# Editing a minibinder against methylated-DNA--protein-cysteine methyltransferase

The target is methylated-DNA--protein-cysteine methyltransferase: MIVTTAAFGSHQLTLIASVNEHSSPKLVEVNWLLAGNSWHSSKSIPKLKKHYGLVDQSFTFIDKDSLSKSEPAQALLIDAIAQLEGYFKGERQGFDLPIDASLGTKFQQRVWQALQDIGYGETISYATLAKNVDNPKGFRAVANANGKNPFSIIVPCHRVIASDGKLGGYTGGLDKKEYLLALEGVRCKS

The starting binder is: SLIDLSDEELAEYLAVGRRFAERHPQDREHFEDLKRRIESGDDPQAESQLAAFYYMARHILARE

Folding the sequences together gives this model.
């Protein structure tokens, strides 16, 4: 696994790409790095270690400015950072990046797939998301799966809001959700 | 679901953004660019991006 961090103004993200000898690399994490935290404190790291049978030495941190285009996983991280830069500048509304969502349960993967159908500058309710994954009475389960999305921004869990137009929850903090929605031209009720 | 800032909101967002940029030099260039884009009047994304900058700035300033 190759790990890097990138700053976008006062915001930081941790990005993790798989190193595969038999297939192209994929993103396995894009997540907010909160001020004062290390990428080692990501709740995804223990889950990735268990899922892929990894140890601490299986994760190599490379500074974003030291990433090499000649290495497939590092080239993917360079591309992911470039697309995120375009998104934050308002130049890009969608992403063309390979992700590996296999860490998630089958239900979580269905929810995360449904999220990818929500367009830039659009929102749906948790109730609508629950209907879209054929679990119309399970908005609590859908909200939980939404909050466990390992691909911040790229899989747009921030585009799901409460039926009354309020933000609902967001694992990275409601400030990030409000920020992303405003960037996309969406204003939610407080 | 469009962001269309009132005159009062614009004044507040610029004031908070200015205070934030004074305390956070790494964001100063971004704020000054937003100001220029607002003043030009020909950038349809400028008000949405100023609102995003404001929400970030407001949250961080409240914790200082």
């Amino acid at each position: 696994m190759i790990v890097t961090t990138a700053a976008f103004g006062s915001h930081q993200l941790t990005l993790i790409a798989s190193v595969n000898e038999h297939s192209s690399p994929k993103l396995v994490e894009v997540n907010w790095l909160l001020a004062g935290n290390s990428w080692h404190s990501s709740k995804s790291i223990p889950k990735l270690k268990k899922h892929y049978g990894l140890v601490d030495q299986s994760f190599t941190f490379i500074d974003k400015d030291s990433l090499s285009k000649s290495e497939p996983a590092q080239a993917l991280l360079i591309d992911a950072i470039a697309q995120l830069e375009g998104y934050f500048k308002g130049e890009r509304q969608g992403f063309d990046l390979p992700i590996d969502a296999s860490l998630g349960t089958k239900f979580q993967q269905r929810v995360w797939q449904a999220l990818q159908d929500i367009g830039y500058g659009e929102t749906i309710s948790y109730a609508t998301l629950a209907k879209n994954v054929d679990n119309p009475k399970g908005f609590r389960a859908v909200a939980n799966a939404n909050g466990k999305n390992p691909f911040s921004i790229i899989v747009p869990c921030h585009r799901v809001i409460a039926s009354d137009g309020k933000l609902g929850g967001y694992t990275g903090g409601l400030d990030k959700k409000e920020y992303l929605l405003a960037l996309e031209g969406v204003r939610c009720k407080s | 679901s469009l962001i269309d800032l009132s005159d009062e909101e614009l004044a507040e967002y610029l004031a908070v953004g200015r205070r934030f940029a004074e305390r956070h030099p790494q964001d100063r260039e971004h704020f000054e660019d937003l100001k220029r884009r607002i003043e030009s009047g020909d950038d349809p994304q400028a008000e949405s991006q100023l609102a995003a900058f404001y929400y970030m700035a407001r949250h961080i300033l409240a914790r200082e």

Every structure and binding change described here is a computational prediction, not an experimental observation.

## 1. I3V

Is the I3V candidate better, worse or the same at binding as our baseline, the starting design? Worse, by prediction. The binder's I3, in the N-terminal loop, rests against the target's A182, G185, V186 and R187. Valine is one carbon shorter and may fill that space less well, although the candidate has no reliable bound structure to confirm this. We keep isoleucine.

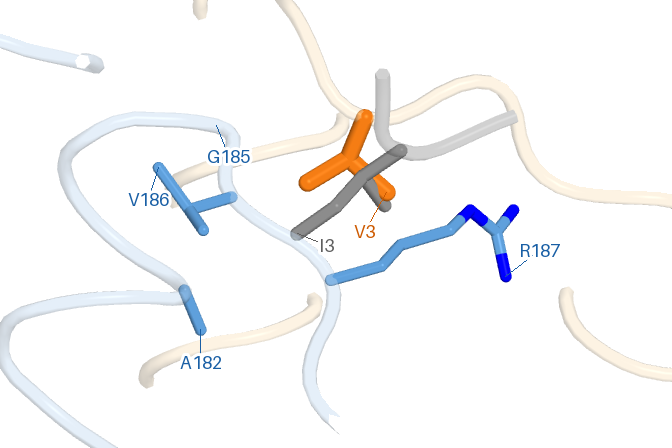
I3V beside target residues A182, G185, V186 and R187, with the old side chain gray, the new one orange and the target's residues blue. These views use one predicted model apiece and draw its polar contacts as dashes; the text counts only contacts that most of the models share.

## 2. L2H

Will L2H let the binder engage the target more strongly? Yes, the model says it will. Leucine at this loop position only grazes the target's G185, and so does histidine, which leaves the gain unexplained. L2H joins the baseline.

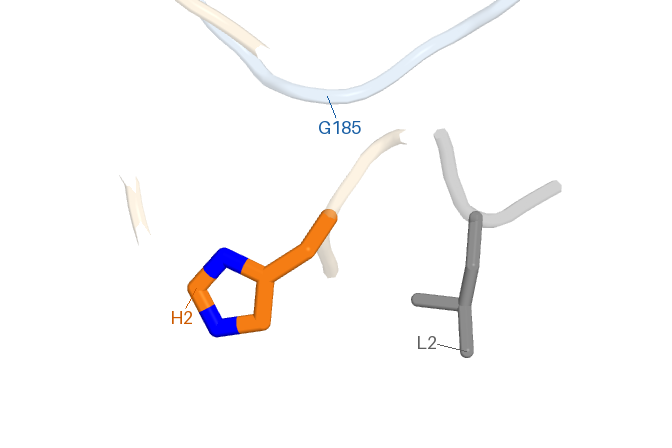
L2H near the target's G185, with the old binder laid onto the new pose.

## 3. S48V

How does S48V affect recognition of the target? Predicted recognition suffers badly. The binder's S48, on helix 3, lightly brushes the target's A182, L183 and G185, and with valine the binder cannot be placed with confidence. Perhaps a branched, nonpolar side chain fits poorly where a small hydroxyl is tolerated. The edit is dropped.

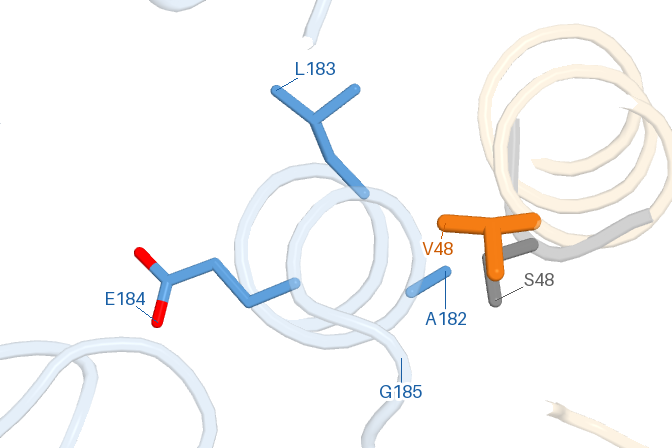
S48V with target residues A182, L183, E184 and G185.

## 4. D27G

Which word fits the D27G candidate's binding, stronger or weaker? Weaker, and by a wide computed margin. From helix 2, the binder's D27 lies against the target's G9 and S10 and hydrogen-bonds to S10, including its backbone. The candidate yields no trustworthy complex, but glycine lacks the side chain for those bonds and may also loosen the helix. Aspartate stays.

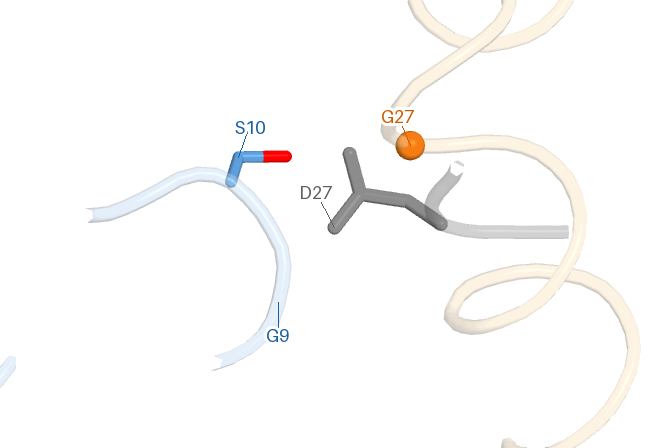
D27G with the target's G9 and S10.

## 5. S48N

If the S48N candidate were built, would it beat the baseline at binding? Most likely yes, according to the prediction. Where serine only skims the surface, asparagine settles against the target's L183, and the binder's S1 gains contact with the target's G185. A little more reach from a side chain that remains polar may suit this spot. S48N is carried forward with L2H.

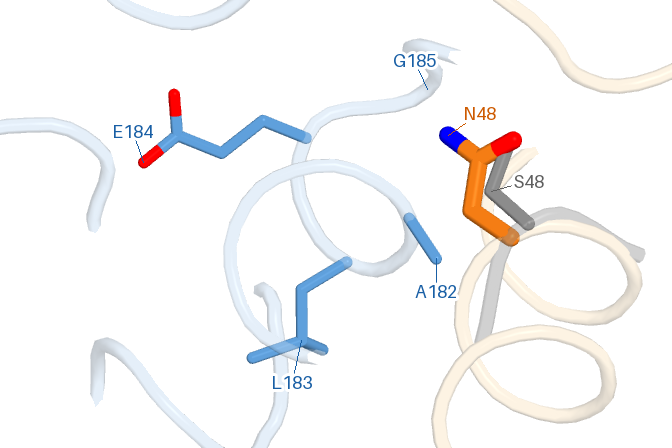
S48N beside the target's A182, L183, E184 and G185.

## 6. L5V

Does L5V reduce the binder's affinity? Yes, modelled affinity falls. Leucine and valine at this loop position both make only glancing contact with the target's R187, and the binder's I3 even gains contact with the target's V186. The contacts do not account for the loss, and we retain leucine.

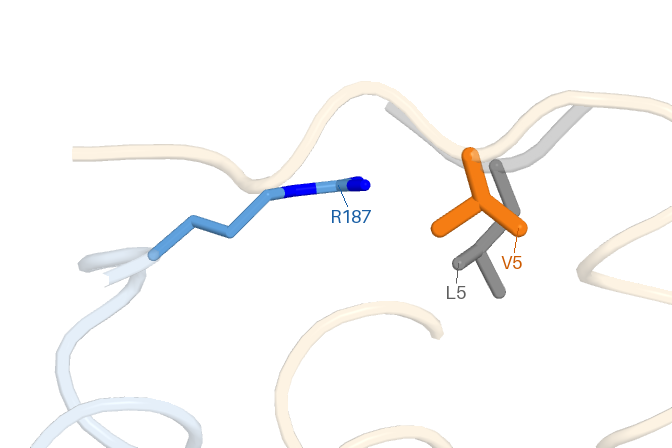
L5V near the target's R187.

## 7. A51M

Does the A51M candidate bind better than the baseline, worse or the same? It is predicted to bind worse. Alanine on helix 3 scarcely reaches the target's A182, whereas methionine presses against both A182 and R187. Meanwhile, the binder's S1 loses the target's G185, and its I3 loses the target's A182. The longer side chain may be crowding the binder's own N-terminal loop, so alanine remains.

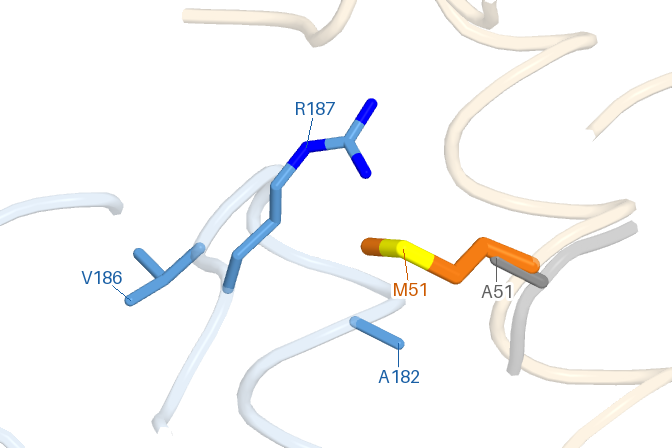
A51M with target residues A182, V186 and R187.

## 8. N48I

Will N48I give the binder a firmer hold on the target? No, the computed hold is far weaker. Isoleucine keeps asparagine's contact with the target's L183 and adds G185. New hydrogen bonds link the binder's I3 and H59 to the target's G185 and E178, respectively. However, the binder's S1 leaves G185, and its D4 loses a backbone hydrogen bond to the target's R187. Those losses may outweigh the additions, and we keep N48.

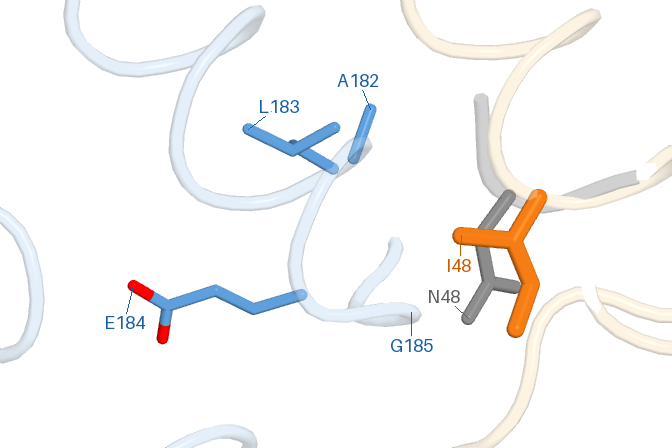
N48I alongside the target's A182, L183, E184 and G185.

## 9. D27I

What does D27I do to recognition of the target? Recognition suffers in the model. Aspartate's hydrogen bond to the target's S10 gives way to a faint touch from isoleucine, whose side chain cannot form such a bond. The binder's S1 and Q49 gain hydrogen bonds to the target backbone at E184 and F88, respectively, apparently without making up the difference. The baseline stands.

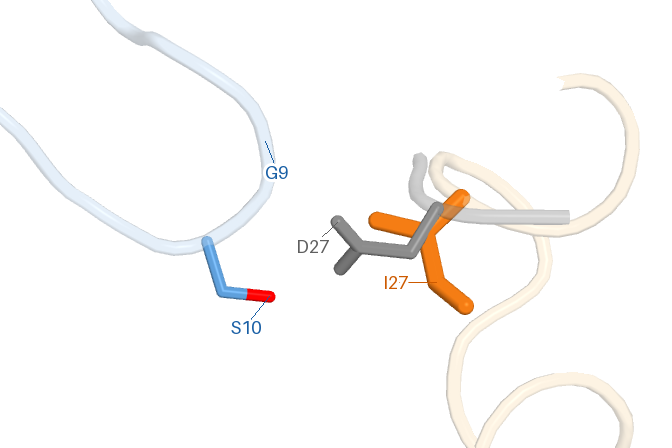
D27I beside target residues G9 and S10.

## 10. I3G

Stronger or weaker: which describes binding with I3G? Much weaker, the prediction says. Isoleucine covers the target's A182, G185 and R187, while glycine makes no lasting contact. The binder also loses S1's contact with the target's G185 and D4's backbone hydrogen bond to the target's R187, which suggests that I3 anchors the loop around it. The edit is discarded.

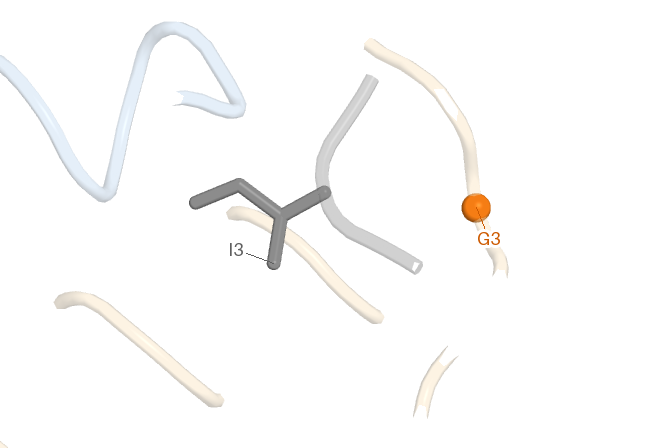
I3G with the old binder laid onto the new pose and no target residue close enough to draw.

## 11. N48G

Suppose we made the N48G candidate: would it outbind the baseline? Probably not; it is expected to fall far short. Asparagine's packing against the target's L183 dwindles to light contact with A182 and L183. The binder's I3 picks up the target's V186, but its S1 lets go of the target's G185. Lost packing and a more flexible helix 3 could both contribute. Asparagine stays.

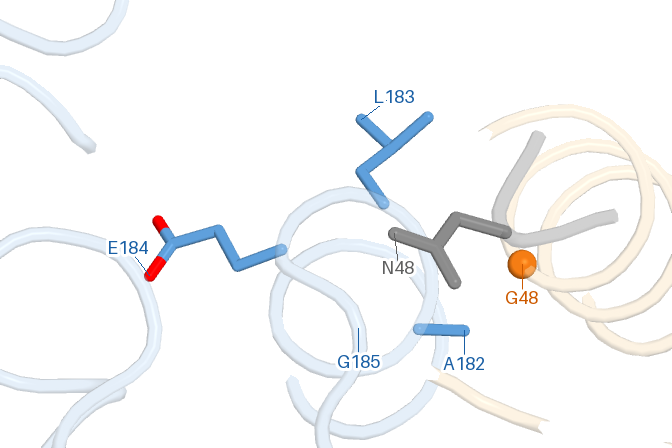
N48G with the target's A182, L183, E184 and G185.

## 12. N48M

Does N48M lower affinity for the target? Yes, predicted affinity drops sharply. Asparagine sits against the target's L183, but the methionine candidate has no dependable bound arrangement to inspect. Taken with valine, isoleucine and glycine, this suggests that binder position 48 needs a compact polar side chain. The baseline is unchanged.

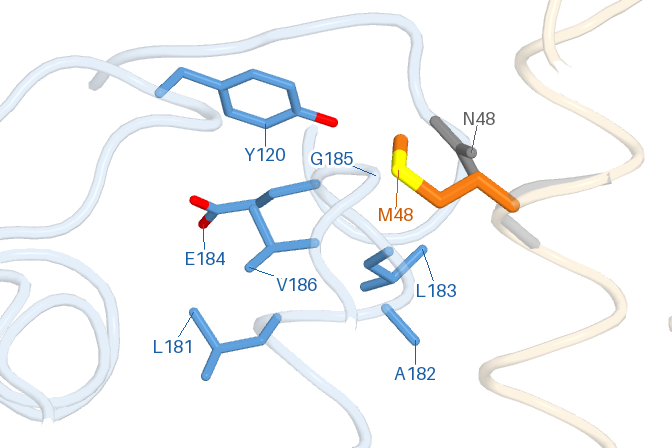
N48M laid onto the earlier design's pose, with the target's Y120 and L181 through V186.

## 13. S1L

Is binding with S1L better, worse or the same? Worse, as computed. Serine at the binder's N-terminus lies against the target's G185, while leucine contacts the target's Y120 and G121 instead. The larger, nonpolar residue may draw the loop's tip away from a more useful position. We keep serine.

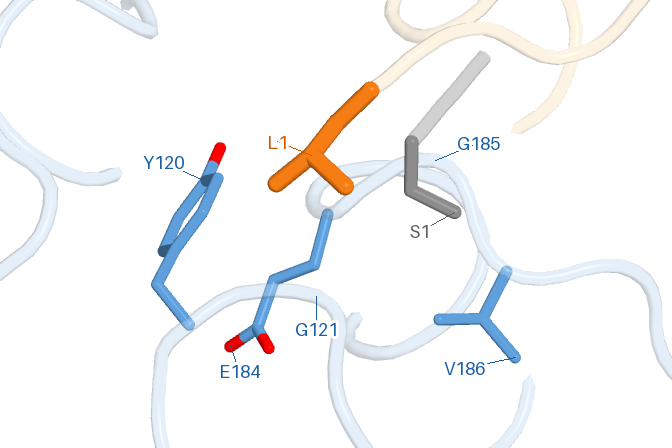
S1L with target residues Y120, G121, E184, G185 and V186.

## 14. I3W

Will I3W make the binder engage more strongly? No, far less strongly in the model. Tryptophan retains isoleucine's contacts with the target's A182, G185 and R187 and adds a hydrogen bond to the A182 backbone. The binder's H2 also gains a backbone hydrogen bond with G185. Yet its S1 loses contact with G185, and its D4 loses the bond to R187, so accommodating the bulky ring may distort the loop. Isoleucine remains.

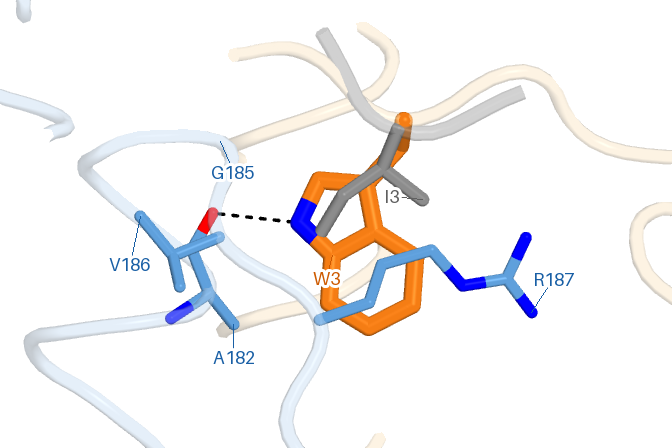
I3W beside the target's A182, G185, V186 and R187.

## 15. Q49H

How does recognition of the target respond to Q49H? Predicted recognition improves. Glutamine on helix 3 hydrogen-bonds to the backbone of the target's K89, and histidine trades that bond for packing against K89 and L183. The binder's Q45 gains packing and a hydrogen bond at the backbone of the target's G90, and its I3 gains the target's V186. The flat ring may seat the helix more snugly. Q49H enters the baseline.

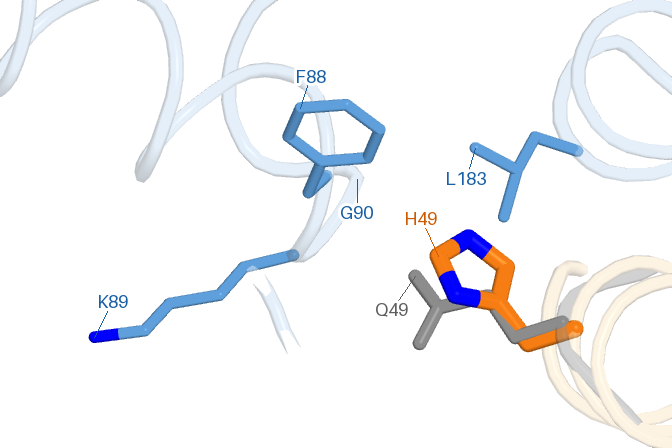
Q49H with target residues F88, K89, G90 and L183.

## 16. F53T

Would you call binding with F53T stronger or weaker? The prediction is weaker. Both phenylalanine and threonine at this helix 3 position hardly meet the target's Y179, so the contacts offer no explanation. Threonine might support the binder's own fold less well. Phenylalanine is retained.

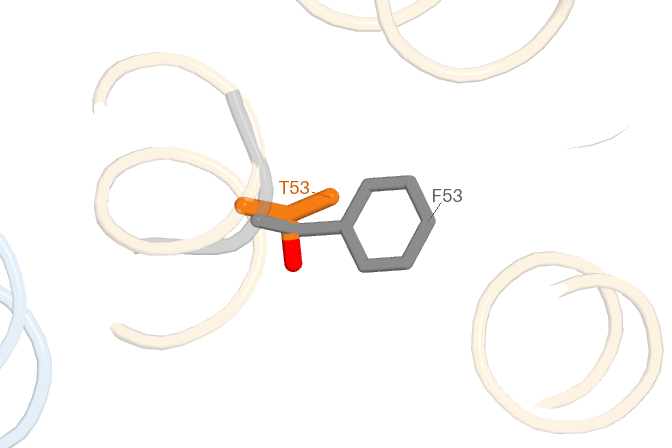
F53T, with no target residue near enough to be drawn.

## What this target wants from a binder

The best design combines L2H/S48N/Q49H and is predicted to bind far better than the start, with a confidently modelled interface.

Its sequence is: SHIDLSDEELAEYLAVGRRFAERHPQDREHFEDLKRRIESGDDPQAENHLAAFYYMARHILARE

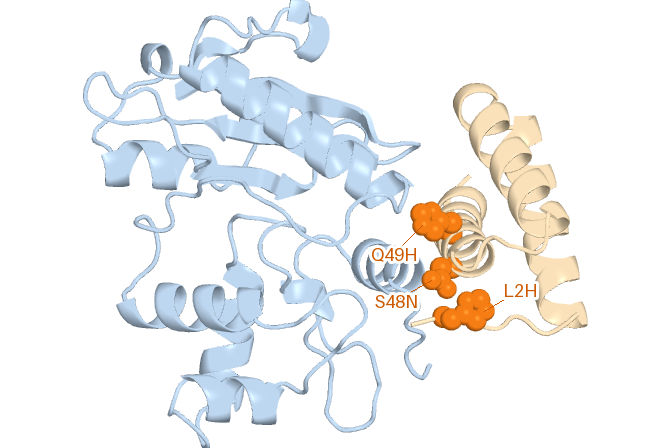
The whole final complex, with the target pale blue, the binder pale orange and the side chains changed by L2H/S48N/Q49H as orange spheres.

The predictions favor an N-terminal loop lying along the target's G185 to R187. Isoleucine at binder position 3 appears to anchor it, outperforming both smaller residues and tryptophan. Serine is preferred to leucine at position 1, and histidine to leucine at position 2. In the final complex, the backbones of the binder's H2 and D4 hydrogen-bond to the target's G185 and R187, respectively.

On the binder's helices, the predictions favor aspartate at 27 to bond with the target's S10, and histidine at 49 to pack against the target's K89 and L183. Compact, polar asparagine does best at 48, where it ends up against the target's G185.

Other binder positions contribute, though no edit tests them. A52, Y55, M56 and H59 pack along the target helix spanning D175 to L183, while the binder's E9 and R58 form salt bridges with the target's R187 and E178, respectively.

The predictions argue against glycine at binder positions 3, 27 and 48, hydrophobic replacements at 27 and 48, and methionine at 51. They also favor keeping L5 and F53, despite their slight contact with the target. Added contacts alone are a poor guide, especially when the N-terminal loop gives up its own in exchange.